A nanobody against a pyridoxamine 5'-phosphate oxidase family protein

A surface that mixes hydrophobic side chains with charges of both signs is awkward to bind, because covering the nonpolar parts also takes water away from the charged groups beside them. This site, on a pyridoxamine 5'-phosphate oxidase family protein from Actinomycetota, posed that problem with its aliphatic residues, arginines and carboxylates. All structures and binding effects described here were computed, not measured.

Target sequence: MSQNVPLDELETAATAYGDTAYAVINSTEGAPRVTHVRTRFVGELIEILLGRGAASAARSNPSMSLVWPATADQSMSLIADGQAEVLEEPTPETAVRVRVTGAVRHRPAP

Starting nanobody: DVQLQASGGGSVQAGGSLRLSCVASQNIVSLFVIGWYRQVPGSQRERVALIFAKDPVYAGSVEGRFTISRDNAKNSIYLQMNNLKPEDSAVYYCRAILNSEYWGQGTQVTVSS

Here is the predicted structure of the unmutated complex.
Amino acid sequence: MSQNVPLDELETAATAYGDTAYAVINSTEGAPRVTHVRTRFVGELIEILLGRGAASAARSNPSMSLVWPATADQSMSLIADGQAEVLEEPTPETAVRVRVTGAVRHRPAP
Amino acid sequence: DVQLQASGGGSVQAGGSLRLSCVASQNIVSLFVIGWYRQVPGSQRERVALIFAKDPVYAGSVEGRFTISRDNAKNSIYLQMNNLKPEDSAVYYCRAILNSEYWGQGTQVTVSS
């Protein structure tokens, strides 16, 4: 069961989980790329660094998600969906800006 | 647009120290990434140190010897380079990302044996 998180409340909600999340990046073939990233909020934009392969994939398909897993203090996971903007040619630390389009809290499996 | 002006290069003996400065034309708190790259003729520019969010990121070859820092009031970042080696000789460039990447003109560092 998912509970909607208004975008103007997302930064506050994410702060309770800390300043890292998992980025889920679509690939043209095979499984999505999943990588742990530090997040920086600028309004409703989220700034992250991606490795070269994940950044190349995000440039090819900008739809992505960020997942803050449930913790001892946060019983639900936080998931934000958005569009990646890759700001430079991919490097091992590629600057990517995520424009969030929706967010939910998601109940963990029983 | 972000304008960056790097300074502080020079010649030094191996084991010596230098401090580089980079002044930005706008508030550095708003920049996505700011830091230092270096280039030896015939090679690509390589990352030396950068600041993303609150954390510095260093190249392995300089970790423990170089320290990046910032002064938000002066719109400046610094690279303190200690225990310099001849292989640290390069042109050092300040780089920033905001809406795209921006580069300063370089400052030469020369380390003699």
């Amino acid at each position: 069961m998912s509970q909607n998180v208004p975008l103007d409340e997302l930064e506050t909600a994410a702060t309770a989980y800390g300043d890292t999340a998992y980025a889920v990046i679509n690939s043209t073939e095979g499984a999505p790329r999943v990588t742990h990233v530090r997040t920086r909020f600028v309004g409703e934009l989220i700034e992250i660094l991606l490795g070269r392969g994940a950044a190349s994939a995000a440039r090819s398909n900008p739809s992505m998600s960020l997942v803050w897993p449930a913790t001892a203090d946060q019983s639900m996971s936080l998931i934000a969906d958005g569009q990646a903007e890759v700001l430079e040619e991919p490097t091992p630390e590629t600057a990517v800006r995520v424009r969030v389009t929706g967010a939910v809290r998601h109940r963990p499996a029983p | 647009d972000v304008q960056l002006q790097a300074s502080g290069g020079g010649s030094v003996q191996a084991g010596g120290s230098l401090r580089l400065s980079c002044v930005a034309s706008q508030n550095i708190v708003s920049l996505f990434v700011i830091g230092w790259y270096r280039q030896v003729p015939g090679s690509q520019r390589e990352r030396v140190a950068l600041i993303f969010a609150k954390d510095p990121v260093y190249a392995g070859s300089v970790e423990g010897r170089f320290t990046i820092s910032r002064d938000n009031a002066k719109n400046s970042i610094y690279l303190q380079m200690n225990n310099l080696k001849p292989e640290d000789s390069a042109v050092y460039y300040c780089r920033a990302i905001l809406n795209s990447e921006y580069w300063g003109q370089g400052t030469q560092v020369t380390v003699s044996s």

Numbering is sequential along each chain and follows no antibody scheme. In the starting model, the binder's Phe32 in CDR1 lay against target Glu47, Ile48, Leu87, Ala95, Val96 and Arg97, while Phe52 in CDR2 covered target Arg38, Glu47, Ile48 and Leu49. The binder's Arg47, Asp55 and Arg95 formed salt bridges with target Glu93, Arg38 and Glu88, respectively.

The first variant, K54R, made the modelled interaction weaker. Lys54 in CDR2 had no persistent partner, whereas arginine reached target Asp19 to form a salt bridge. It also came close to target Arg38, and that repulsion may have outweighed the new pairing.

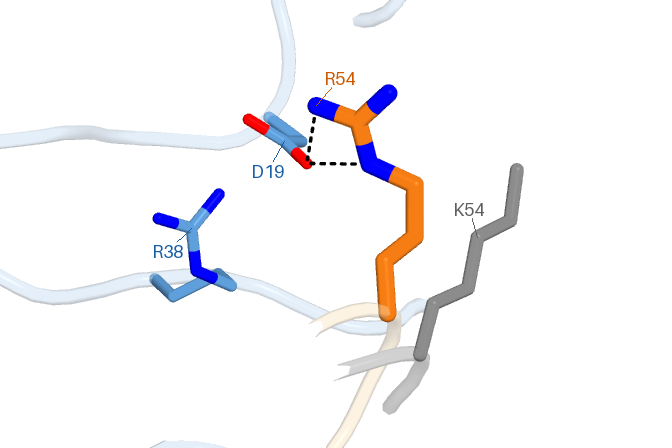
K54R beside target Asp19 and Arg38, with the old side chain in gray, the new one in orange and target residues in blue. Each close-up shows one of several predicted models, with close polar atoms joined by dashes; the text counts only contacts that most of the models share.

Combining A53Q with N99Y gave a large predicted loss. The binder's Ala53 had rested against target Arg38, and its Asn99 had only grazed target Leu87 and Arg97. The variant could not be placed reliably on the target. Glutamine may have been too bulky beside Arg38, but the edits were not tested separately.

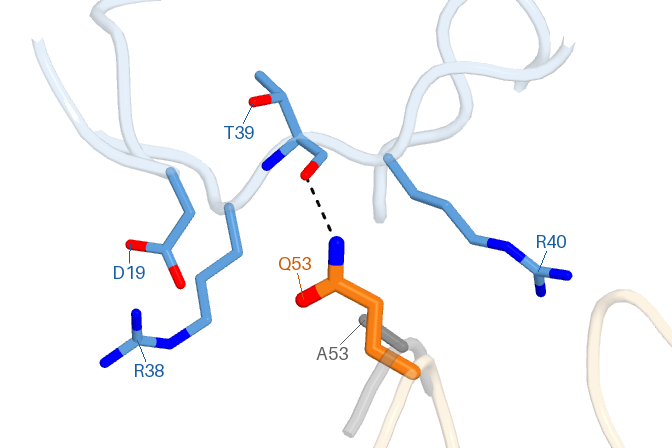
A53Q with target Asp19, Arg38, Thr39 and Arg40.

F52Y, also made on the starting design, was predicted to destabilize the complex severely, and left no dependable model of the interface. Tyrosine adds only a hydroxyl, so the result suggests that the ring's place between target Arg38 and the Glu47 to Leu49 strand had little tolerance for extra bulk or polarity.

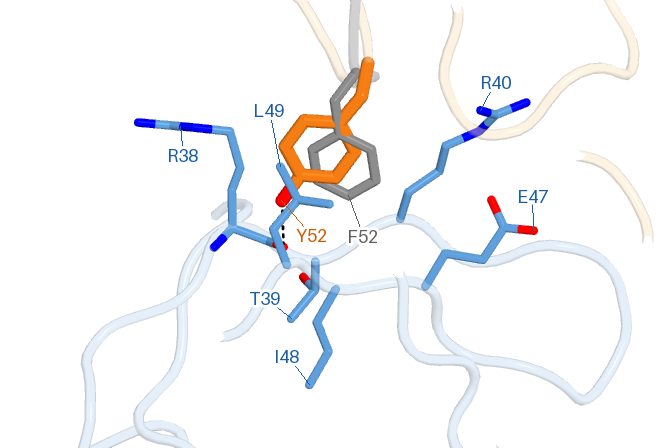
F52Y among target Arg38, Arg40, Glu47, Ile48 and Leu49.

With P56I and I97V together, predicted affinity increased, and this became the best design so far. Neither proline nor isoleucine at binder position 56 made a lasting target contact. In CDR3, Ile97 had touched target Leu87, Glu88 and Ala95, while the shorter valine kept only Leu87. Elsewhere, the binder's Ala53 gained contact with target Arg40, and its Lys54 paired with target Asp19. Replacing the proline may have let CDR2 settle differently, although neither edit can be credited alone.

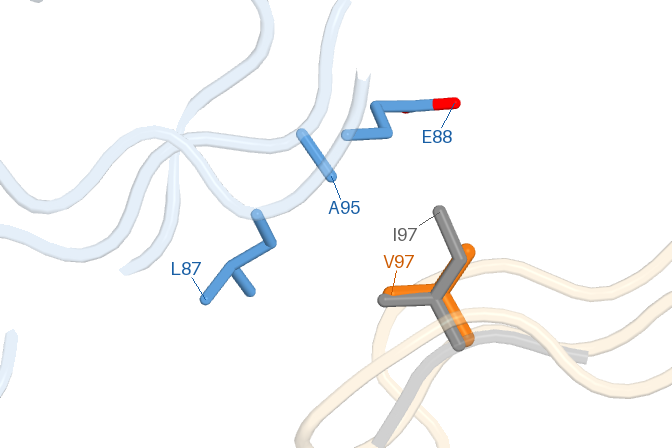
I97V with target Leu87, Glu88 and Ala95.

On that background, V29Q produced a large predicted gain and was carried forward. The binder's Val29 had made a backbone hydrogen bond to target Arg40, whereas Gln29 hardly met that residue in this model, and the binder's Ala53 lost its contact with target Arg38. A polar side chain may suit an exposed position, but the contacts do not explain the gain.

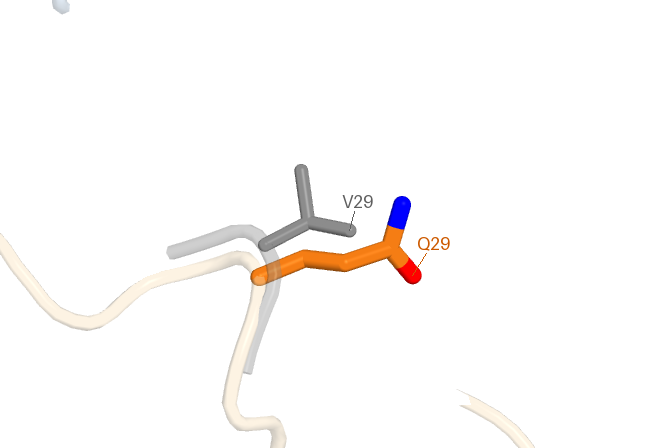
V29Q, with no target residue near enough to be drawn.

The modelled interaction became much weaker with R95L. Arg95 in CDR3 had formed a salt bridge with target Glu88, and the leucine variant had no trustworthy binding geometry. The binder's own Glu101 also lay near Glu88, so the arginine probably both paired with the target and offset repulsion between the carboxylates. Leucine could do neither.

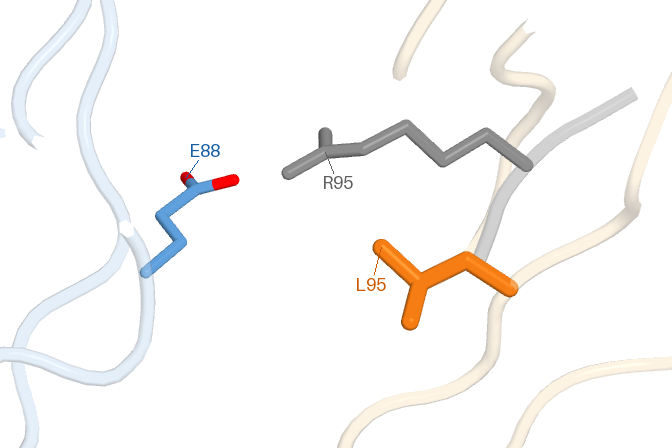
R95L beside target Glu88.

V33A and F52I together sharply decreased predicted affinity. The binder's Val33 had only brushed target Leu49 and Ala95, but Phe52 by now lay against target Arg40 as well as its original partners. The new contacts could not be established. Losing the flat aromatic face is a plausible cause, though the smaller residue at 33 may also have removed support from CDR1.

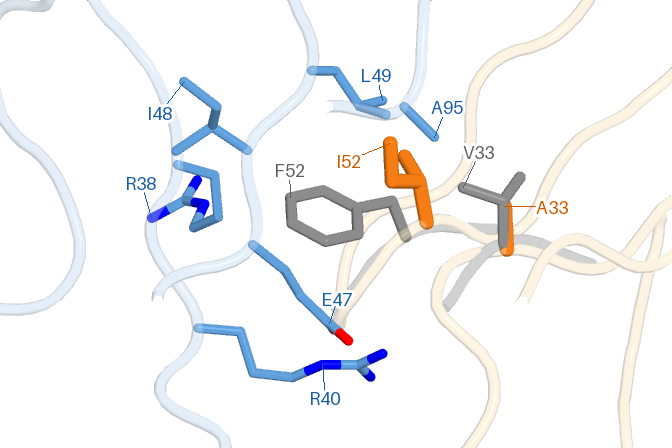
F52I and V33A laid onto the earlier design's pose, with target Arg38, Arg40, Glu47, Ile48, Leu49 and Ala95.

The next variant paired K54R with V97I and was predicted to stabilize the complex, making it the best design so far. Like the lysine it replaced, Arg54 bridged to target Asp19 and lay against target Arg38 despite their shared charge. The restored Ile97 again reached target Glu88 and Ala95 in addition to Leu87, and the binder's framework Arg47 gained a hydrogen bond to target Thr91. Fuller packing by isoleucine is an attractive explanation, since K54R alone had been unfavorable. The background had changed, however, so arginine may also have contributed.

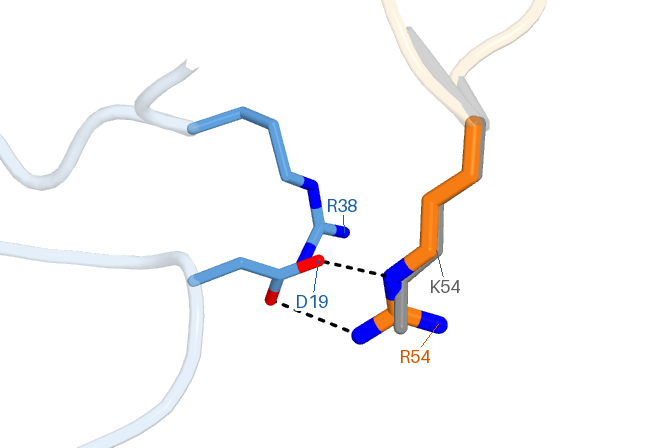
K54R with target Asp19 and Arg38.

A large predicted loss followed from Q29L with R54D. Both glutamine and leucine at binder position 29 made the backbone hydrogen bond to target Arg40. Asp54, however, gave up the salt bridge to target Asp19 and the contact with Arg38, while the binder's Ala53 picked up contact with Arg40. Putting a negative charge near Asp19 seems a likely cost, but removing Gln29 may have mattered too, given its earlier effect.

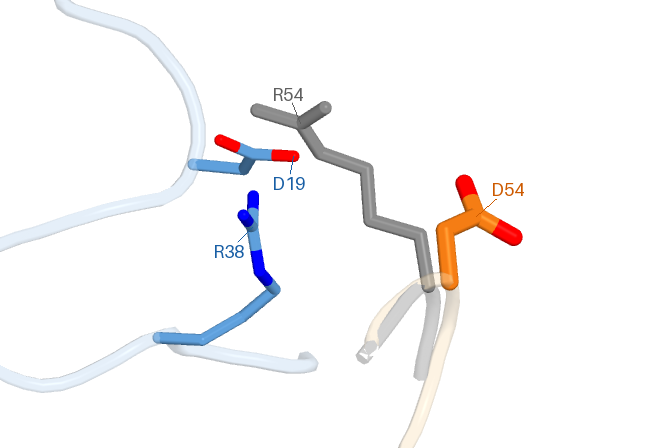
R54D with target Asp19 and Arg38.

L31I with V33S also weakened the modelled interaction greatly. The binder's Leu31 had held target Arg40 through a backbone hydrogen bond, and Val33 had sat at the fringe of target Leu49 and Ala95. No reliable arrangement emerged for the variant. Because these residues flank the binder's Phe32, the edits may have disturbed the loop presenting that ring.

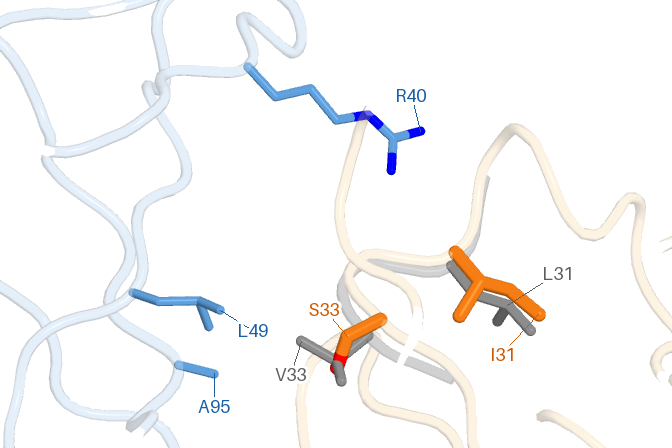
L31I and V33S with target Arg40, Leu49 and Ala95.

Q29Y left predicted affinity essentially unchanged, and Gln29 was retained. Tyrosine kept the same backbone hydrogen bond to target Arg40. A main-chain contact can accommodate quite different side chains, although the earlier comparison with valine showed that the choice here could still matter.

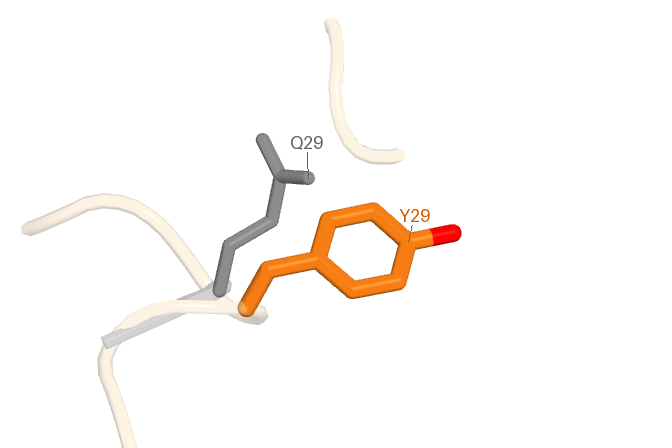
Q29Y, with no target residue within drawing range.

F52Y combined with D55E was predicted to destabilize the complex substantially. Tyr52 hydrogen-bonded to the backbone of target Arg38 and Glu47 and kept most of the ring's packing, but no longer touched Arg40. Glu55 preserved the aspartate's packing and salt bridge with target Arg38. Meanwhile, the binder's Arg47 lost its bond to target Thr91, and Arg54 stopped packing against Arg38. Taken with F52Y alone, this suggests that the new hydrogen bonds did not repay the cost of accommodating a hydroxyl, though D55E may have added to the loss.

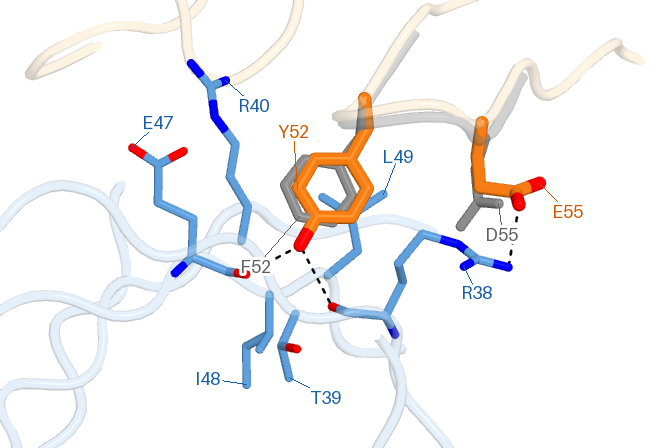
F52Y and D55E with target Arg38, Arg40, Glu47, Ile48 and Leu49.

Predicted affinity fell steeply with F32Y. In the best design so far, Phe32 contacted target Glu47, Ile48, Leu87, Ala95 and Val96, whereas tyrosine touched only Glu47 and Arg97. The binder's Gln29 and Phe52 also lost their contacts with target Arg40, and its Arg47 lost the bond to Thr91. The hydroxyl apparently kept the ring out of its hydrophobic seat, with effects across the interface.

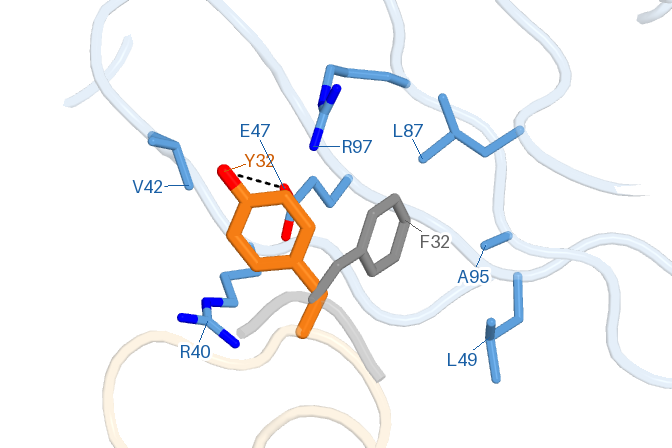
F32Y among target Arg40, Val42, Glu47, Leu49, Leu87, Ala95 and Arg97.

Changing both rings, through F32N and F52W, brought a large predicted loss and no credible bound model. Asparagine would offer a small polar group to the patch around target Ile48 and Leu87, while tryptophan might crowd the space by target Arg38 and Leu49. Either could have been responsible.

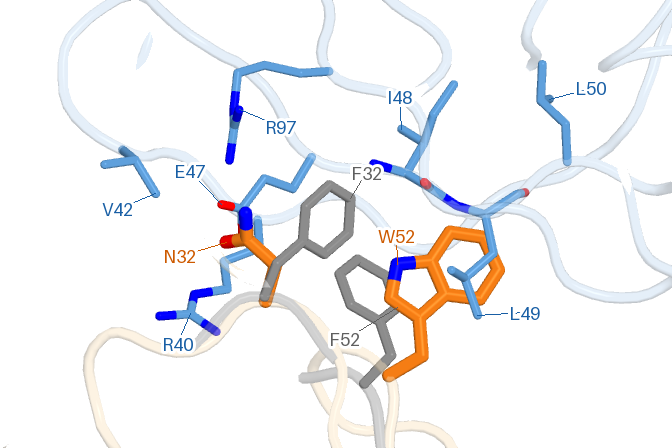
F52W and F32N laid onto the earlier design's pose, with target Arg40, Glu47, Ile48, Leu49 and Arg97.

F32E made the modelled interaction far weaker, leaving the binder's position uncertain. A carboxylate in place of the ring would face nonpolar side chains and the like charge of target Glu47, so lost packing, desolvation and repulsion could all have contributed.

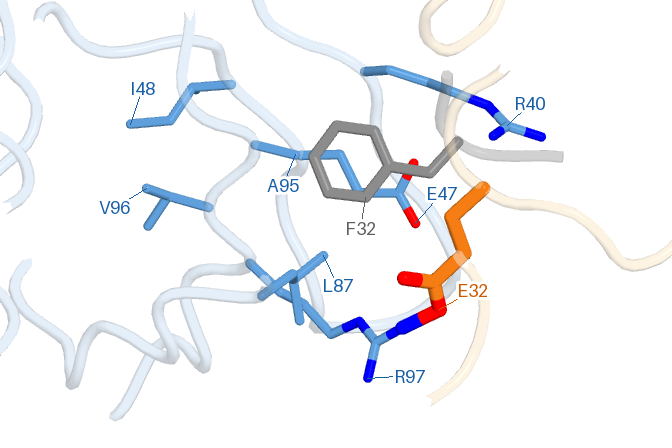
F32E among target Glu47, Ile48, Leu87, Ala95, Val96 and Arg97.

Q29W with E101K decreased predicted affinity by a wide margin. The binder's Gln29 had bonded through its backbone to target Arg40, and Glu101 had sat near target Glu88. Reversing that charge might look helpful, yet the variant could not be positioned with confidence. Lysine may have repelled the binder's Arg95, or tryptophan may have disrupted CDR1, but the contacts cannot settle the cause.

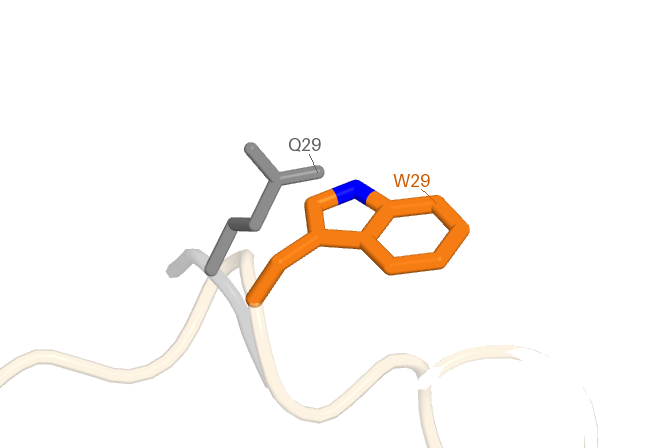
Q29W, with no target residue close enough to appear.

The best design overall came from the K54R and V97I variant. It differed from the start by V29Q, K54R and P56I, with position 97 back at isoleucine, and its modelled interaction was much stronger, with a confidently predicted interface.

Final nanobody: DVQLQASGGGSVQAGGSLRLSCVASQNIQSLFVIGWYRQVPGSQRERVALIFARDIVYAGSVEGRFTISRDNAKNSIYLQMNNLKPEDSAVYYCRAILNSEYWGQGTQVTVSS

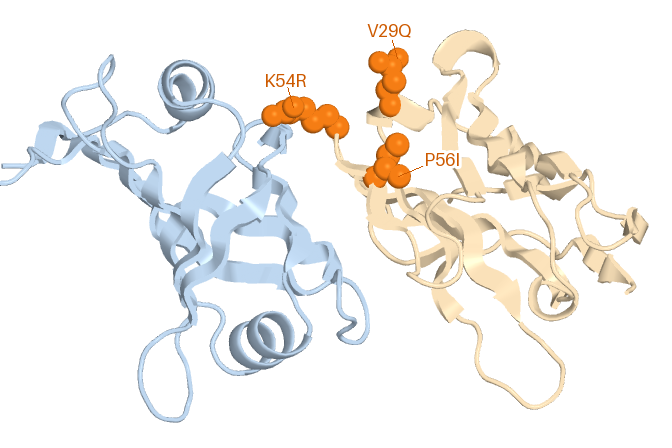
The final complex, with the target in pale blue, the binder in pale orange and side chains that differ from the start as orange spheres.

The predictions favor a binder with phenylalanine at both 32 and 52, the first against the patch around target Ile48, Leu87 and Ala95, and the second between target Arg38, Arg40 and the Glu47 to Leu49 strand. Isoleucine at binder position 97 extends that packing, although valine was compatible with gains. Around this core they favor matched charges, most clearly binder Arg95 opposite target Glu88. The best model also paired binder Arg47 with target Glu93, Asp55 with Arg38, and Arg54 with Asp19, though arginine at 54 was not beneficial in every setting.

Backbone hydrogen bonds from binder positions 29 and 31 to target Arg40, and from Leu98 to target Arg97, further support the modelled interface. Glutamine or tyrosine is preferred to valine at 29, and Ile56 may help indirectly. The predictions argue against adding a hydroxyl to either phenylalanine, placing an acid at 32 or making 95 nonpolar. Less directly, since the evidence came from paired edits, they also discourage resizing the side chain at 52, placing an acid at 54 or altering the residues that flank Phe32.